# Sequence variants of a nanobody against a pseudouridine synthase

The target was a pseudouridine synthase RsuA/RluA-like domain-containing protein from Verrucomicrobiota: MLNNNEAPLVVLEDFLSWILFEDNDLLVLDKPAWLVCHPSKNGPWSSLVGVTKEYLGVDSIHLVSRLDRETSGVVMLAKHRKAASFWQKGVEQRNVRRQYLAILKGEMTEESEISTFIGNDPDSKVFVKQRVTQESRKSQKAITCFEPLKFGNGHTFCRVTTKTGRKHQIRVHANYIGHEIIGDKLYGSSDSYYLSFCQGGWSDKWIKELGMKRQALHGNKLAHQENGQNFSAPLPSDMKEYLKKSVGWQPKEVEEVIKGAGQELSCR

The starting binder was a nanobody (VHH) of 116 residues: QLQLVESGGGLVQAGGSMRLSCAASGTGVFVGIGWHRQAPGKQRELVAKIASDKTNYDDSVKGRFTISRDNTKNTVYLQMNSLKVEDTAVYYCAASDYDTDEFNYWGQGTQVTVSS

Residues are numbered sequentially along each chain, without an antibody numbering scheme. The site lay mostly in target loops, comprising N5, W34, V36, H38, S40 to N42, R66, D68 to E70, S124 to V128, K167 and H168. Helices contributed R171, Y194, L195 and F197 to Q199.

All structures and reported effects came from computational prediction, and none was measured. Each trial edited the parent sequence, meaning the best design up to that point, and was compared with it.

Trial 1. Y98N replaced an aromatic ring in the binder's CDR3 with a small amide. The starting design had no reliable placement on the target, so the tyrosine's contacts were unknown. The variant was predicted to be a worse binder and was dropped. It could not be placed reliably either, leaving no contacts to explain the result.

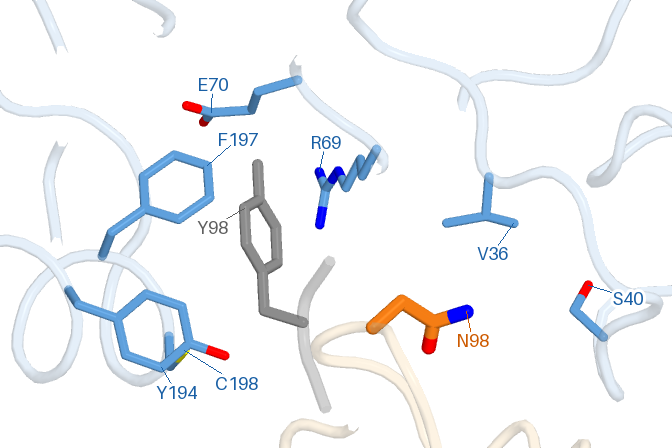
Y98N, with the old side chain in gray, the new one in orange and target residues, including R69, E70 and Y194, in blue. Each close-up shows one of several predicted models, with close polar atoms joined by dashes; some don't hold up in repeat predictions, and the text doesn't count them.

Trial 2. T27Y put a large ring in CDR1, while E102D shortened an acidic side chain in CDR3. Neither original residue had assignable contacts. The pair was computed to reduce affinity and was set aside. The binding mode remained uncertain, and the effects of the two edits could not be separated.

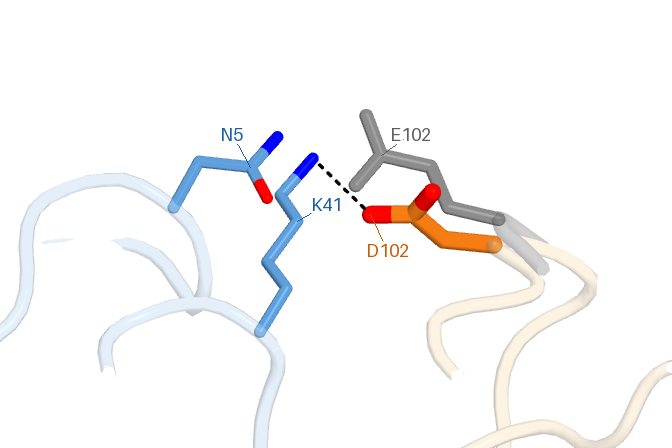
E102D near target N5 and K41, with the old binder superimposed on the new pose.

Trial 3. In CDR2, A51L enlarged a small hydrophobic residue and K54S removed a positive charge, again at positions with unknown contacts. With both applied, predicted binding was reduced, and the parent sequence stayed the same. No dependable complex emerged to show why.

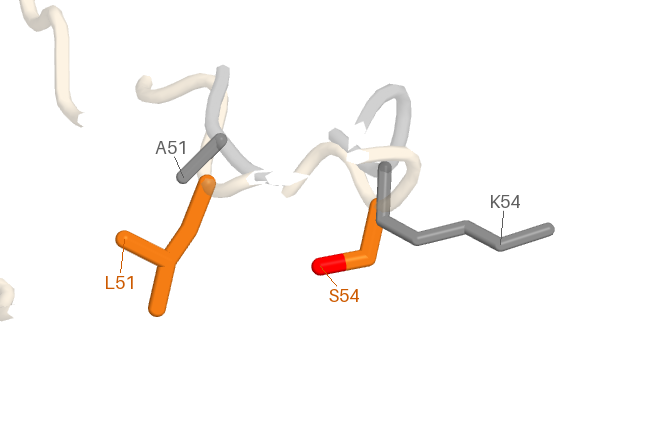
A51L and K54S, with the old binder superimposed on the new pose and no target residue near enough to draw.

Trial 4. A51F changed the same CDR2 alanine, still without known partners, to an aromatic residue. The prediction was better binding, and the edit was carried forward. The nanobody now took a defined position, with F51 resting against target N5 and C198. The larger side chain probably reached a surface that alanine could not. Leucine had been tried only alongside K54S, so the comparison did not establish a need for a ring.

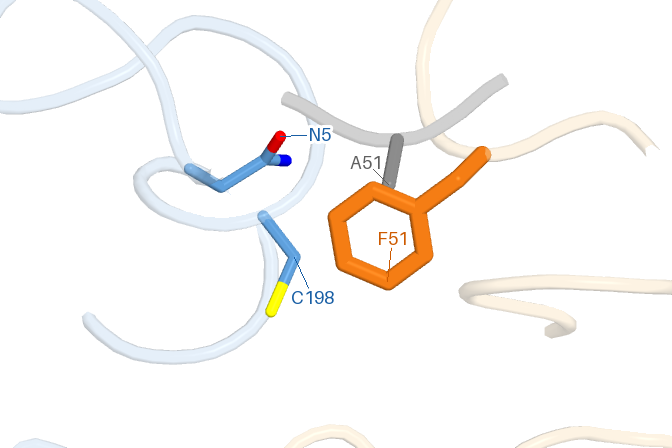
A51F beside target N5 and C198.

Trial 5. Y98D put a short acid in CDR3. In the new parent sequence, the tyrosine lay against target R69, E70, Y194, F197 and C198, hydrogen-bonding to E70 and, through its backbone, to R69. Binding was expected to weaken, and the edit was rejected. The variant lost its defined placement, plausibly because aspartate could not fill the ring's space and brought a negative charge toward target E70.

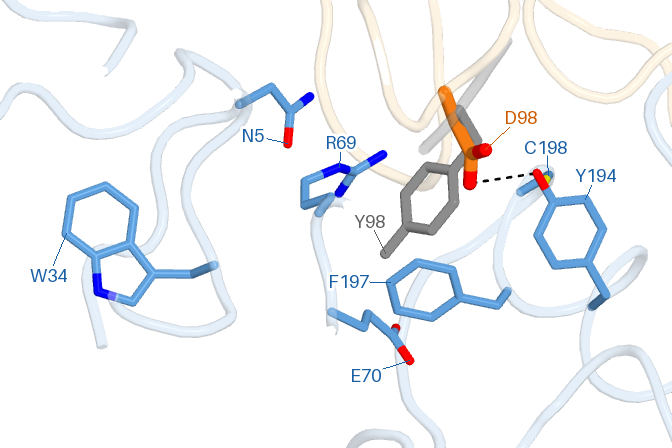
Y98D among target R69, E70, Y194, F197 and C198.

Trial 6. V29E introduced a charge into CDR1, where valine touched target K125 and L195 and shared a main-chain hydrogen bond with K125. This was predicted to be a far worse binder, so valine stayed. The complex could no longer be modelled with confidence. Although a nearby lysine might seem to invite an acid, the cost of placing a carboxylate against nonpolar L195 may have outweighed any attraction.

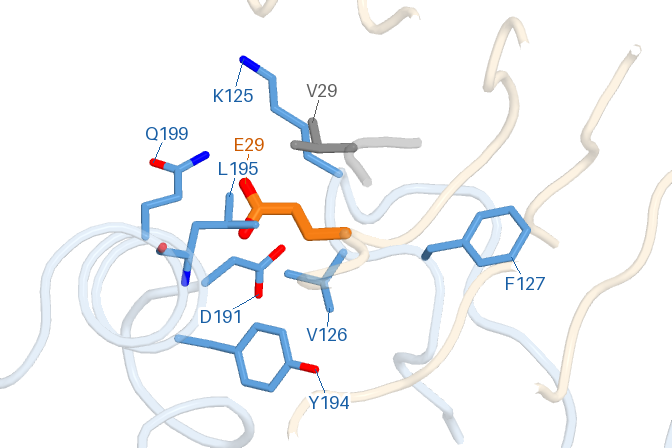
V29E near target K125, D191 and L195, with the variant superimposed on the earlier pose.

Trial 7. S96L replaced a CDR3 serine that had no persistent contact with the target. The change was computed to enhance affinity and joined the parent sequence. Leucine made no lasting contact either, so the interface did not explain the gain. An effect on the shape of CDR3 was one possibility.

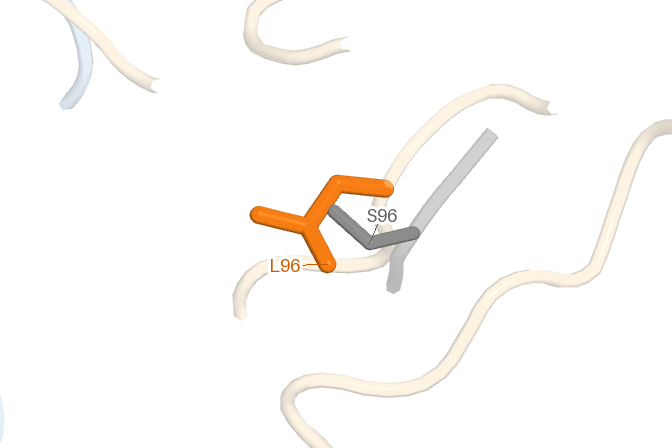
S96L, with no target residue near enough to draw.

Trial 8. G28D added an acid to CDR1, and D101G removed one from CDR3. The glycine had only grazed target K125, whereas the aspartate lay against target V36 and formed a salt bridge with R69. Together the edits sharply reduced predicted binding, and neither was kept. No reliable pose remained. Loss of the salt bridge was a plausible cause, but the CDR1 edit could also have contributed.

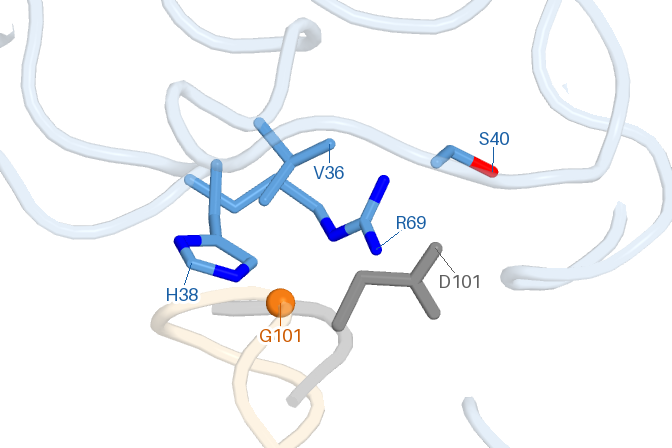
D101G near target V36, H38, S40 and R69.

Trial 9. D101L changed that aspartate alone, offering target V36 and R69 a nonpolar side chain of similar shape. Much worse binding was predicted, and aspartate was retained. The variant's placement was again uncertain. Leucine could in principle pack against valine but could not pair with arginine, which suggested that the charge mattered here.

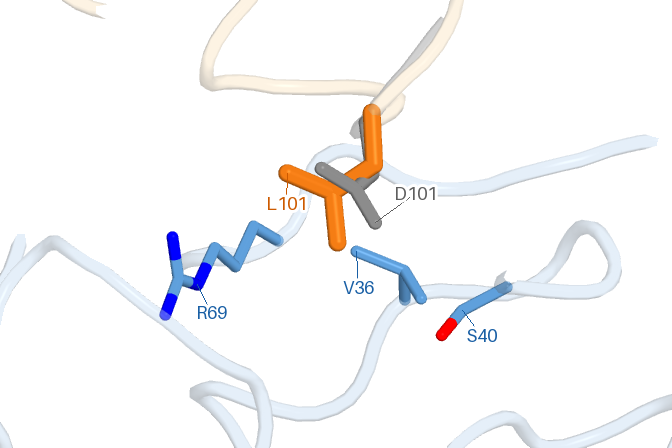
D101L near target V36, S40 and R69.

Trial 10. D97G removed another CDR3 acid, one that touched target V128 and formed a salt bridge with K167. Binding was expected to weaken greatly, and the edit was discarded. The model found no convincing arrangement for the complex. Glycine gave up the charge pair and may also have made the loop too flexible.

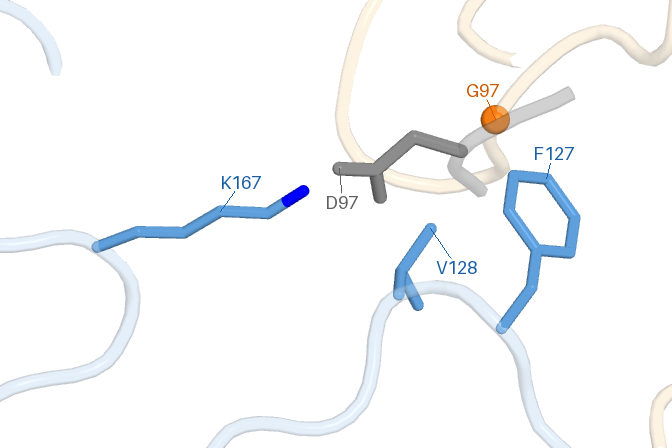
D97G beside target F127, V128 and K167.

Trial 11. V31P in CDR1 was combined with S52G in CDR2. The valine had rested on target L195 and C198, while the serine touched target Q199 and hydrogen-bonded to its backbone. The result was a better predicted binder, and both edits were carried forward. Proline kept the valine's partners, glycine only brushed target C198 and Q199, and binder Y105 lost a hydrogen bond to the backbone of target F127. These contacts did not account for the gain. More suitable loop geometry may have, though neither edit could be credited alone.

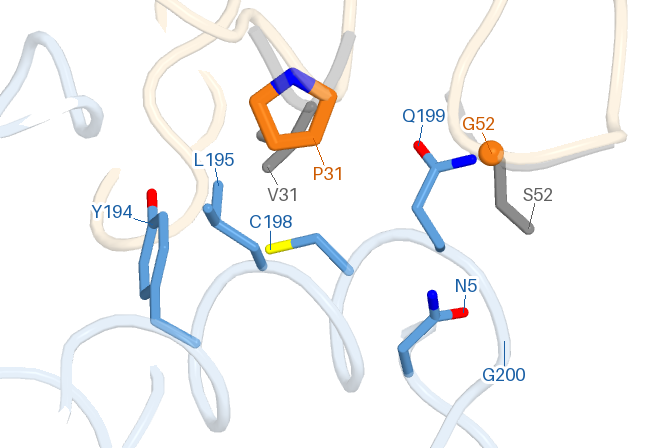
V31P and S52G near target L195, C198 and Q199.

Trial 12. Y98R placed a positive charge where the CDR3 tyrosine still hydrogen-bonded with target R69 and E70 and packed against them and Y194, F197 and C198. Computed affinity fell steeply, so tyrosine stayed. The nanobody adopted a different pose, in which arginine touched target Y194 and sat near the similarly charged R69. Since asparagine and aspartate had also fared worse, the broad packing of the ring was probably hard to replace.

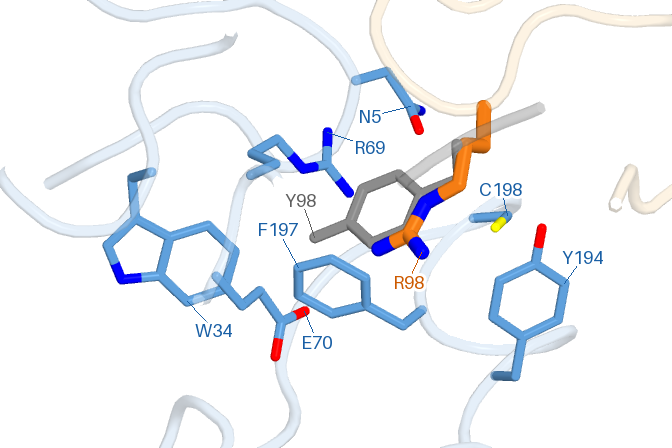
Y98R among target R69, E70, Y194, F197 and C198.

Trial 13. F30V shrank a CDR1 residue that leaned on target F127. Predicted binding was enhanced, and the variant became the parent sequence. Valine still touched F127, while binder T27 gained packing against that ring and hydrogen bonds to the backbone of target K125 and F127. In exchange, binder V29 lost its hydrogen bond with target K125 and its contact with L195, and binder D58 lost a salt bridge to target K41. The smaller side chain may have let CDR1 settle more favorably around F127.

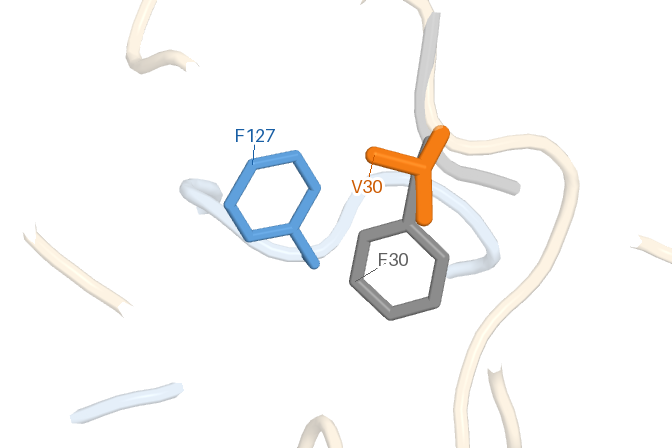
F30V beside target F127.

Trial 14. F51E exchanged the CDR2 ring, then resting on target C198, for an acid. Little change in binding was predicted, so phenylalanine remained. Glutamate formed a salt bridge with target K41, as did binder D101, although binder K49 now lay near that like charge. Hydrogen bonds from binder T27 to the target F127 backbone and from binder D101 to target S40 disappeared. The new charge pairs apparently offset the losses, suggesting that this position could engage the target in more than one way.

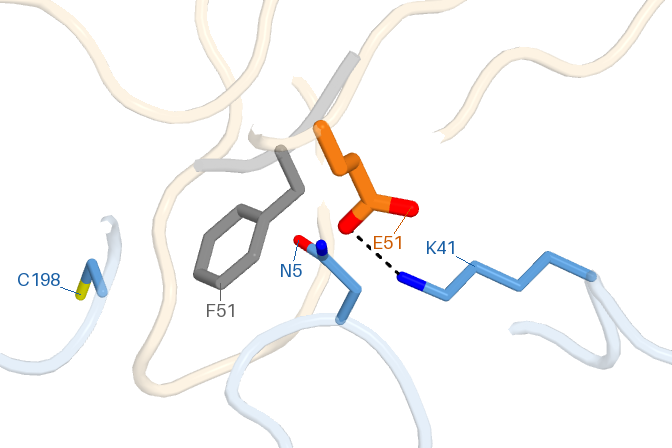
F51E near target N5, K41 and C198.

Trial 15. D99R reversed a charge in CDR3. The aspartate sat against the similarly charged target D68, but also formed a salt bridge with R171, a hydrogen bond to H168 and a main-chain hydrogen bond with R69. Binding was expected to weaken severely, and the edit was rejected. No trustworthy pose was obtained. Any attraction to target D68 was probably outweighed by the added bulk and by repulsion from R171.

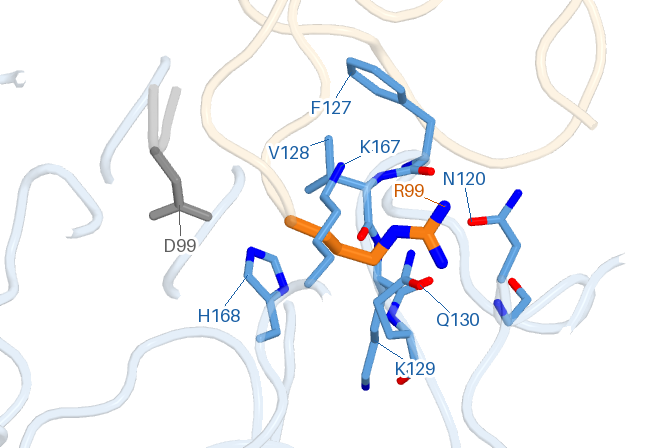
D99R near target K129, K167 and H168, with the variant superimposed on the earlier pose.

The best design overall carried F30V, V31P, A51F, S52G and S96L. It ranked far above the start, and its interface was predicted with moderate confidence.

Its sequence was: QLQLVESGGGLVQAGGSMRLSCAASGTGVVPGIGWHRQAPGKQRELVAKIFGDKTNYDDSVKGRFTISRDNTKNTVYLQMNSLKVEDTAVYYCAALDYDTDEFNYWGQGTQVTVSS

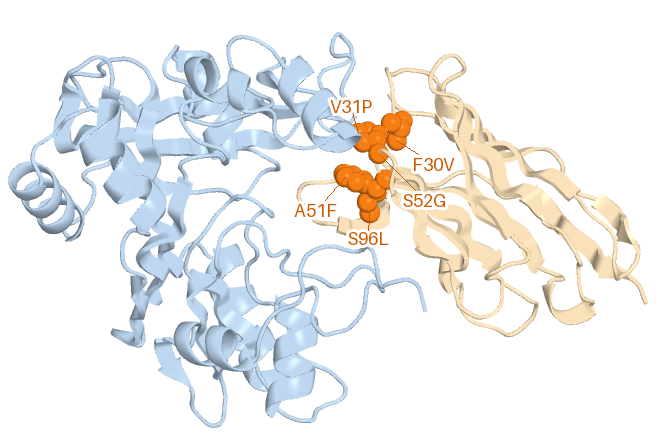
The final complex, with the target in pale blue, the binder in pale orange and the side chains that differ from the start as orange spheres.

For this target, the predictions favored an acidic CDR3 built around a tyrosine. Binder D97, D99 and D101 paired with target K167, R171 and R69, respectively, while binder Y98 spanned the target's R69 and E70 and the helix bearing Y194, F197 and C198. Binder E102 also paired with target R66, though it was never edited alone.

Around that core, the predictions favored compact nonpolar residues in CDR1, with V30 on target F127, P31 on target L195 and C198, and polar T27 alongside to bond with the target backbone. Binder position 51 accepted either phenylalanine for packing or glutamate for a salt bridge. Leucine was preferred to serine at binder position 96 for reasons the contacts left open, and G52 was favored in combination with P31. The changes predicted to be worth avoiding were removing or reversing the charge of binder D97, D99 or D101, replacing Y98 with a small polar or charged residue, and placing an acid at position 29.